Engineer: This site asks a binder to cover exposed hydrophobic side chains while accommodating charges of both signs around them. The target is a HicB-like antitoxin domain-containing protein from a toxin-antitoxin system, and the binder is a nanobody.

The target sequence is: MKKFNFTILIEKDEDGLYIASVPALRGCHTQAKTVEELLPRIKEAIELYLEVNNSEVTTNEFIGVQQIEVSI

The starting nanobody is: QVQLQESGGGLVQPGGSLRLSCAASGFTFSSYNMYWVRQAPEKGLEWVSTIDKGSDSTYYKDSVKGRFTVSRDNAKNTLYLQMNSLKPEDAAQYYCATVTTVGGRKAYRGQGTQVTVSS

Here is the predicted structure of the unmutated complex.
Amino acid sequence: MKKFNFTILIEKDEDGLYIASVPALRGCHTQAKTVEELLPRIKEAIELYLEVNNSEVTTNEFIGVQQIEVSI
Amino acid sequence: QVQLQESGGGLVQPGGSLRLSCAASGFTFSSYNMYWVRQAPEKGLEWVSTIDKGSDSTYYKDSVKGRFTVSRDNAKNTLYLQMNSLKPEDAAQYYCATVTTVGGRKAYRGQGTQVTVSS
Repeated sequence: MKKFNFTILIEKDEDGLYIASVPALRGCHTQAKTVEELLPRIKEAIELYLEVNNSEVTTNEFIGVQQIEVSI
Repeated sequence: QVQLQESGGGLVQPGGSLRLSCAASGFTFSSYNMYWVRQAPEKGLEWVSTIDKGSDSTYYKDSVKGRFTVSRDNAKNTLYLQMNSLKPEDAAQYYCATVTTVGGRKAYRGQGTQVTVSS
């Protein structure tokens, strides 16, 4: 059984829903009303993504997440 | 054995509508969340919509909110996606999918149904 660690980005949209995305897996997203519901759901989404995509998954070493403000 | 089979795709003009169906068998359909995902040649796999088990809550990718409606009929073991106001960027192979514990935890999807949007 292969085990992978994926970084999950959790954000809240304008409607108050929580959105999870997976930087290592383009297009792997889901939503839920709470973070508690979101975590098992994003795990399901990752499993679905890996079932469809037979390519080797590459993950980078996690160092951190930083928000940067930019004015335009 | 778990089986998912999508249908209802086709060719439609921009602004048109399609209703996709997904027939499910081999598991207790009402006990699992169901997903619509799509794949276009240039984009890879994208999540489109989720419906919770029991059909209480639905969720959508931002770009399809207000245009697509996911639903399920647990008595018929069928998942639906009503797609309105279709745009060229919605063209893709659409799959229904789930993760079940029947015979061990595993993800399943059907073979998909093609949606083509062109004028």

How do the two meet?

Analyst: Every structure and outcome here is a computed prediction, with no assay behind it. Numbering runs sequentially along each chain rather than by an antibody scheme. The nanobody's Y35, A97, V99 and A107 lie against a target helix carrying E44, E47 and L48. Its W47 rests on target residues H29 to Q31, and in CDR2, its D52 forms a salt bridge with the target's R41. Each round is compared with the parent sequence, meaning the best design so far.

Engineer: What does D52→K do in CDR2?

Analyst: It ranks worse, so D52 stays. Lysine puts a positive charge where aspartate pairs with the target's R41. Repulsion is a plausible cause, though the mutant has no reliable pose to show it.

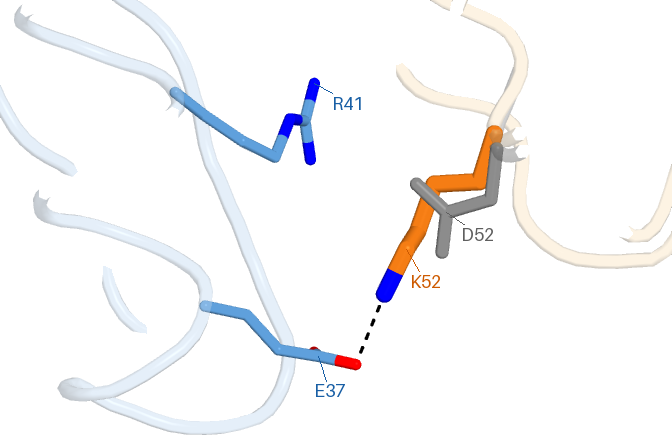
D52→K is shown near target E37 and R41, with the old side chain gray, the new one orange and target residues blue. Only one of the repeated predictions is pictured each time, with dashes for its possible hydrogen bonds; a bond that most other predictions lack is treated as absent in the text.

Engineer: And T98→K, in CDR3?

Analyst: Predicted affinity falls, and the mutation is dropped. Threonine only grazes the target's L48, and the lysine variant cannot be placed with confidence, so the contacts leave this loss unexplained.

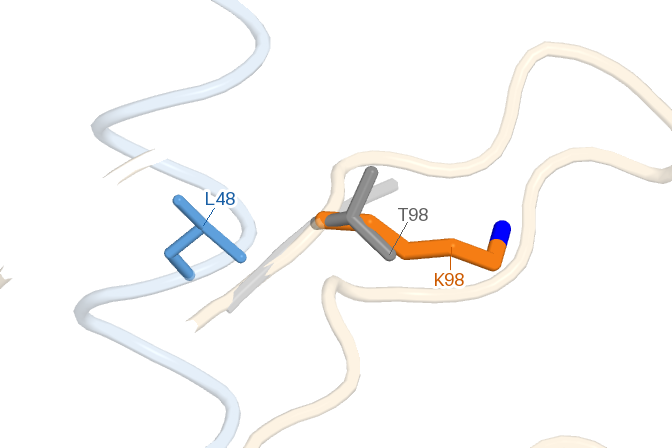
T98→K is overlaid on the earlier design's pose, beside target L48.

Engineer: How does G103→K fare in the same loop?

Analyst: It ranks about level with the parent sequence, which is retained. Neither glycine nor lysine makes a lasting contact with the target, so the added charge seems to have nothing to act on.

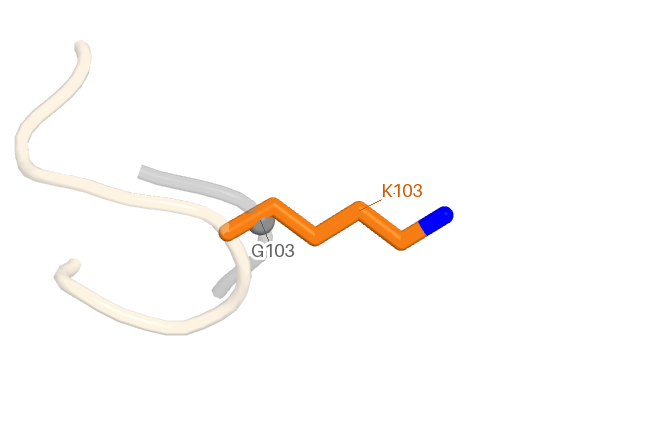
G103→K is shown with no target residue close enough to draw.

Engineer: What about Y59→G in CDR2?

Analyst: Predicted affinity is essentially unchanged, and tyrosine stays. Its ring lies against the target's L17, Q31, A32, K33 and R41, whereas glycine just brushes Q31. Elsewhere, the nanobody's T50 and S57 gain hydrogen bonds to target T30 and R41 respectively, while S57 loses target K33 and Y35 loses target R41. The new bonds may offset the missing ring.

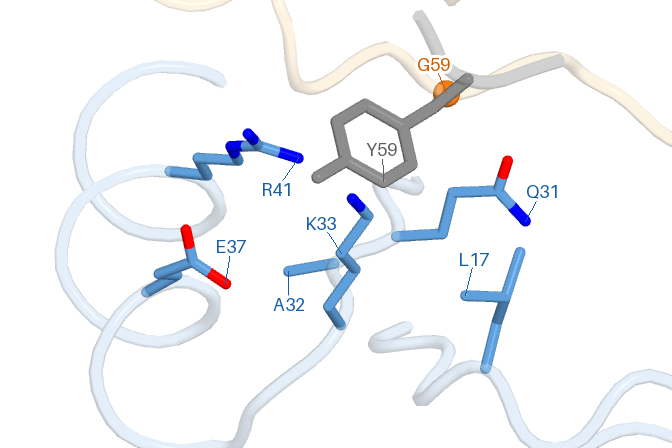
Y59→G is shown among target L17, Q31, A32, K33, E37 and R41.

Engineer: What happens with S57→D, also in CDR2?

Analyst: The modelled interaction gets stronger, and this becomes the parent sequence. Serine's hydrogen bond to the target's K33 gives way to a salt bridge, and the nanobody's R105 also settles against target K43. The likely benefit is that aspartate can accept a hydrogen bond from lysine while also complementing its charge.

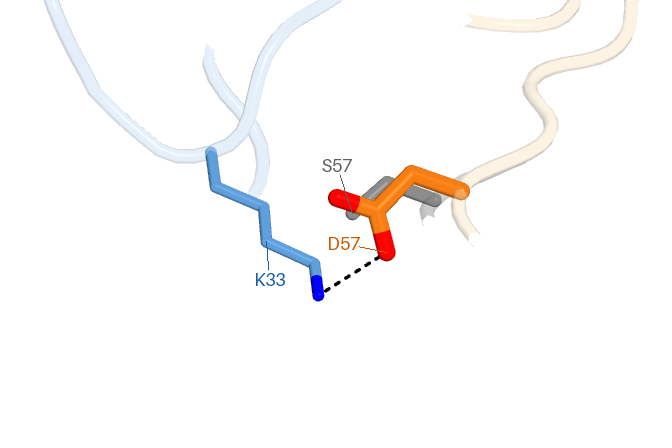
S57→D is shown beside target K33.

Engineer: How does D52→M compare with that parent sequence?

Analyst: It scores far below it and is discarded. Methionine cannot form the salt bridge with the target's R41, and no dependable pose emerges. Aspartate does sit near the like-charged target E37, but both replacements suggest that its pairing with R41 outweighs that cost.

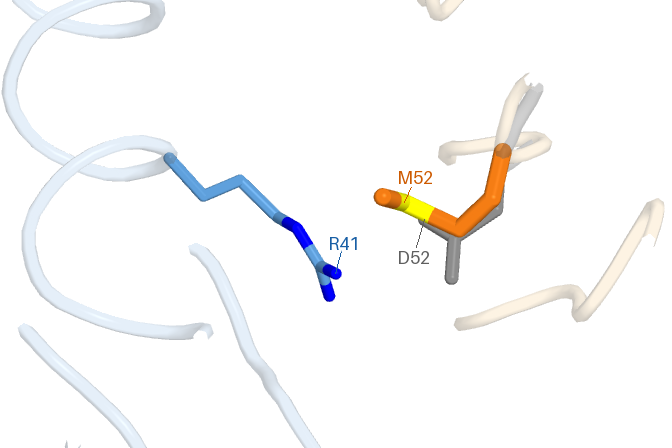
D52→M is shown beside target R41.

Engineer: What does V99→L do in CDR3?

Analyst: Predicted affinity falls sharply, so valine stays. It fits against E44, E47 and L48 on the target helix, while the leucine variant has no trustworthy placement. Both residues are hydrophobic, which points to length or branching as the difficulty.

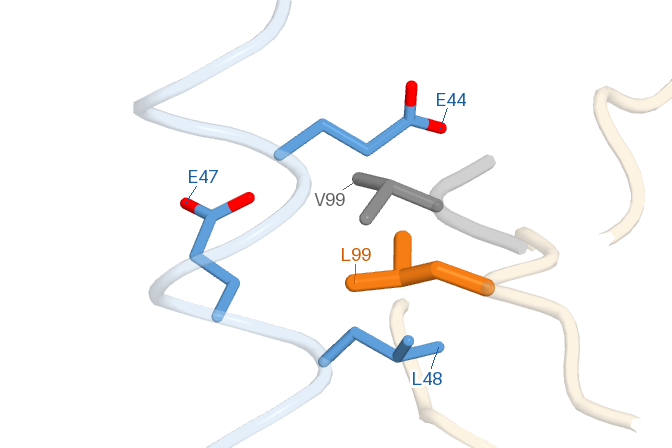
V99→L is shown against target E44, E47 and L48.

Engineer: And Y59→L in CDR2?

Analyst: That ranks far worse and is set aside. Tyrosine covers the target's L17, Q31, A32 and K33 in this parent sequence, and the mutant's pose is uncertain. A branched side chain may fit poorly where a flat ring lies. Lost packing alone is an incomplete explanation, given that glycine is tolerated in the starting design.

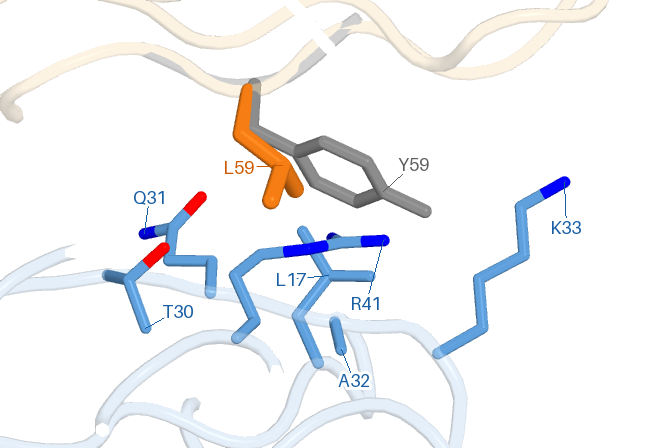
Y59→L is overlaid on the earlier design's pose, among target L17, T30, Q31, A32, K33 and R41.

Engineer: What comes of A107→V in CDR3?

Analyst: It is expected to reduce affinity, so alanine remains. Alanine's methyl group nestles among the target's E47, L48 and E51. There may be too little room for valine, although no firm pose is available to confirm crowding.

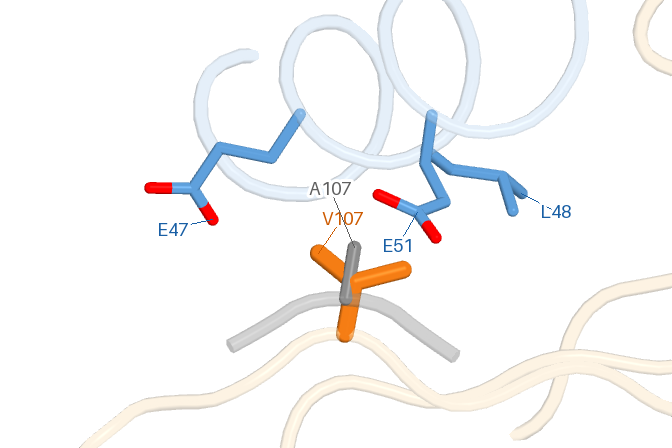
A107→V is shown against target E47, L48 and E51.

Engineer: And next door, K106→R?

Analyst: The ranking hardly moves, and the parent sequence stands. Both residues are positive, and neither engages the target steadily. Elsewhere, the nanobody's K65 gains a salt bridge with target D15, but its D62 approaches the like-charged target D13 and its R105 stops resting on target K43. These shifts may roughly cancel.

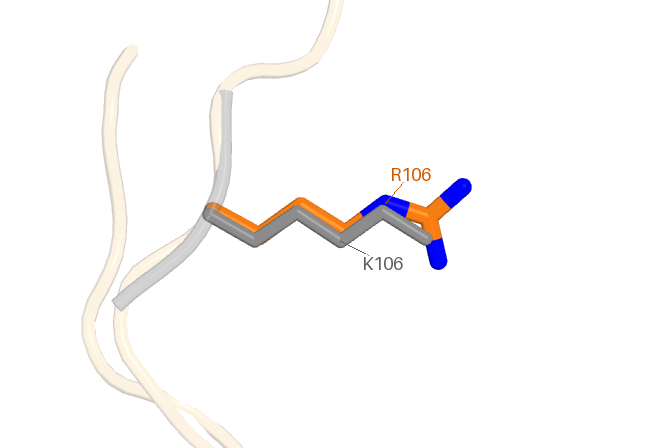
K106→R is shown with no target residue near enough to draw.

Engineer: How does Y59→S turn out?

Analyst: The modelled interaction gets weaker, and tyrosine is kept. Serine has a hydroxyl but no ring to span the target's L17 and Q31 to K33, and the variant's placement is unresolved. The contacts do not explain why glycine is tolerated and serine is not, and those two rounds have different parent sequences.

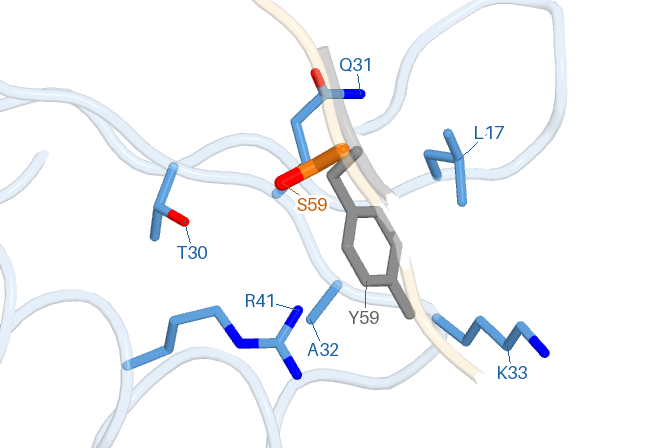
Y59→S is shown among target L17, T30, Q31, A32, K33 and R41.

Engineer: What about D57→N in CDR2?

Analyst: It scores below the parent sequence, so D57 stays. The salt bridge with the target's K33 becomes a hydrogen bond. The nanobody also loses the hydrogen bond from its N33 to target E44 and the packing of R105 against target K43, though its D52 is no longer close to target E37. Asparagine is nearly aspartate's shape but neutral, suggesting that the charge itself matters.

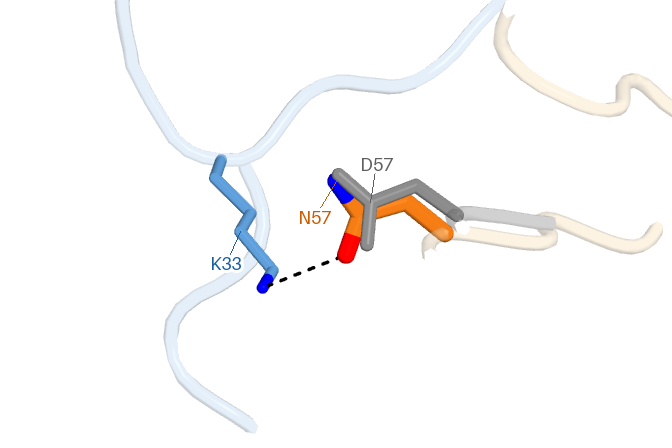
D57→N is shown beside target K33.

Engineer: What does T50→W do, at the start of CDR2?

Analyst: It ranks far worse and is not kept. Threonine makes only glancing contact with the target's T30 and R41, and the tryptophan variant finds no convincing pose. The large indole ring probably exceeds the space available.

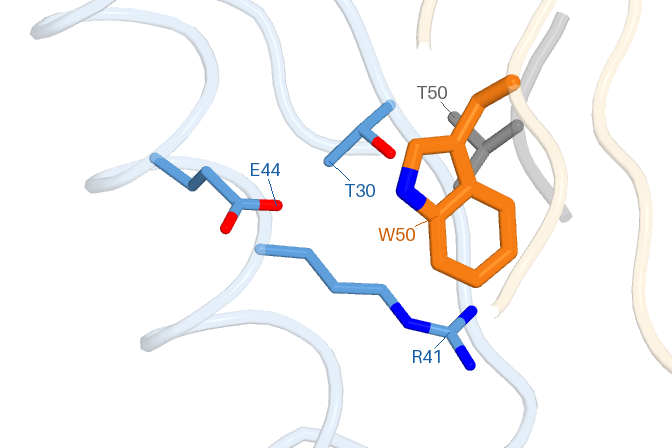
T50→W is shown near target T30, R41 and E44.

Engineer: And T50→D?

Analyst: Predicted affinity rises greatly, making this the parent sequence, with D57 carried along. Threonine's marginal contacts become a hydrogen bond to the target's T30 and a salt bridge with its R41. That arginine now pairs with both D50 and D52 of the nanobody, and its broad guanidinium group is well suited to sharing two carboxylates, which probably drives the gain. Nearby, the nanobody's Y59 trades target K33 for R41, its Y35 leaves R41, and its Y60 gains a backbone hydrogen bond to target Q31.

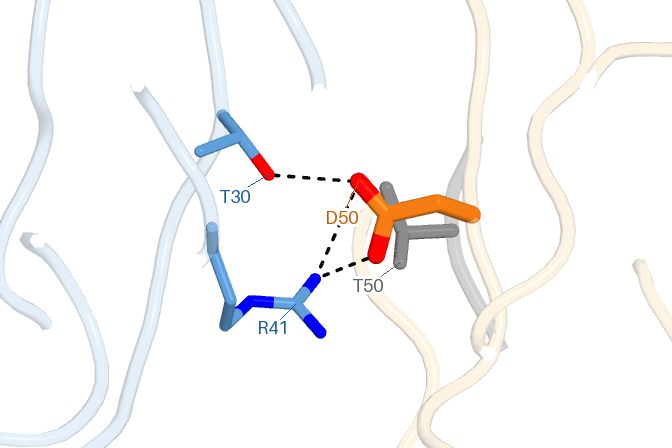
T50→D is shown beside target T30 and R41.

Engineer: How does T100→V fare in CDR3?

Analyst: It scores about the same and is not adopted. Swapping a hydroxyl for a methyl changes polarity with little change in shape, and neither residue keeps up contact with the target.

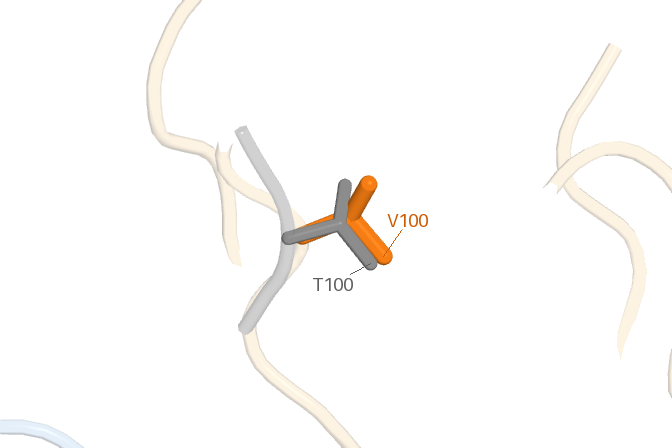
T100→V is shown with no target residue in drawing range.

Engineer: What follows from D57→R?

Analyst: The modelled interaction gets much weaker, and aspartate is retained. Arginine gives up the salt bridge with the target's K33 and forms one with its E37. The nanobody's Y59 loses target L17 and its R105 loses packing against target K43, although V99 gains target L48. Salt bridges appear not to be interchangeable here: of serine, asparagine, arginine and aspartate, the predictions prefer the one that complements K33.

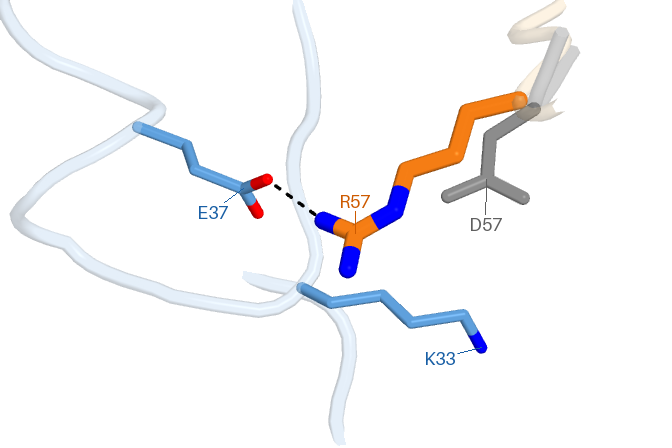
D57→R is shown with target K33 and E37.

Engineer: And Y59→R?

Analyst: It scores far below the parent sequence, which stays as it is. Tyrosine now lies against the target's L17, Q31, A32 and R41, and the arginine variant cannot be positioned reliably. A positive side chain beside R41 may be unfavorable, though charge cannot account for the losses with leucine and serine.

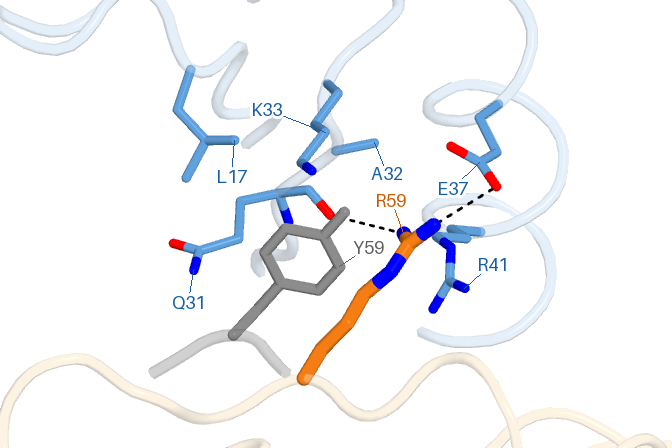
Y59→R is shown among target L17, Q31, A32, K33, E37 and R41.

Engineer: What does A107→N do in CDR3?

Analyst: It is expected to reduce affinity substantially, so alanine stays. Asparagine still touches the target's E47, L48 and E51 and adds a hydrogen bond to the E47 backbone, while the nanobody's V99 gains target L48. However, its Y95 loses target V52 and its R105 moves away from target K43. As with valine, extra bulk may disturb how the nanobody sits on the helix.

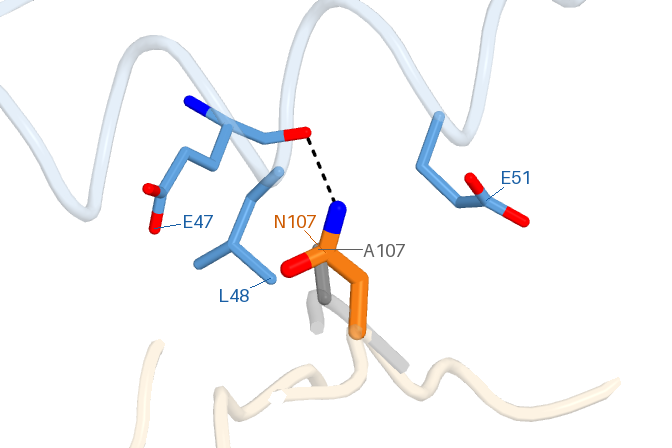
A107→N is shown against target E47, L48 and E51.

Engineer: How does V99→L fare with D50 in place?

Analyst: It ranks worse, and valine is kept. Valine here touches only the target's E44, while leucine also reaches E47 and L48, and the nanobody's A107 gains a backbone hydrogen bond to target E51. But framework residue L45 loses target Y49 and V52, and framework Y95 loses V52 too. Leucine may gain local contact by displacing the framework, which would fit its loss in both parent sequences.

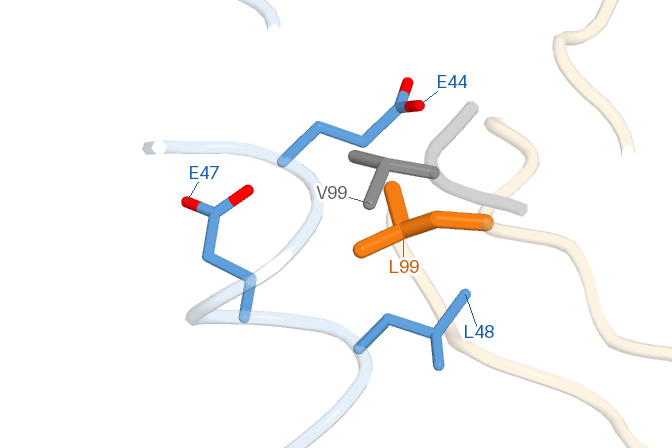
V99→L is shown with target E44, E47 and L48.

Engineer: Which design is best overall?

Analyst: The one carrying S57→D and T50→D. It ranks far better than the start, and its predicted interface is moderately confident.

Its sequence is: QVQLQESGGGLVQPGGSLRLSCAASGFTFSSYNMYWVRQAPEKGLEWVSDIDKGSDDTYYKDSVKGRFTVSRDNAKNTLYLQMNSLKPEDAAQYYCATVTTVGGRKAYRGQGTQVTVSS

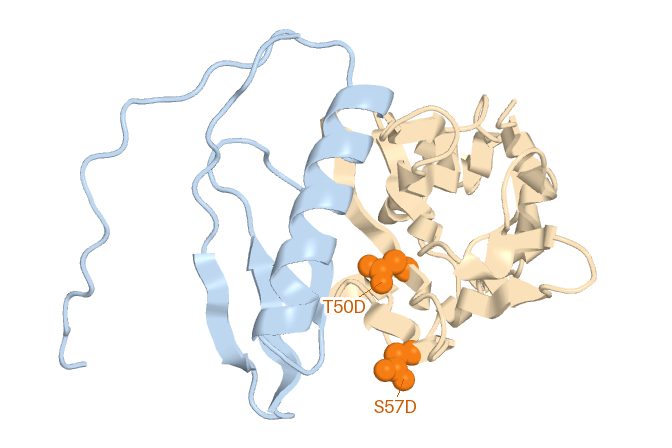
The whole final complex is shown with the target pale blue, the nanobody pale orange, and the side chains from T50→D and S57→D as orange spheres.

Engineer: So what does this target want from a binder?

Analyst: The predictions favor short acidic side chains in CDR2 facing the target's positive charges: D50 and D52 around its R41, and D57 at its K33. Beside them, the nanobody's W47 and Y59 lay aromatic rings over the target surface around Q31. No tested replacement improves on Y59, although glycine matches it in the starting design.

Along the target helix, the predictions favor compact hydrophobic residues, valine at nanobody position 99 and alanine at 107. The nanobody's N33 and Y35 hydrogen-bond to target E44, its R105 pairs with target E47, and its V37, L45, Y95 and R109 surround target V52. These positions, like W47, are untested by mutation.

The changes to avoid are removing or reversing the negative charges in CDR2, putting a large ring at 50 or lysine at 98, enlarging 99 or 107, and placing leucine, serine or arginine at 59. The mutations at 100, 103 and 106, which lack steady contact with the target, leave predicted affinity about where it is.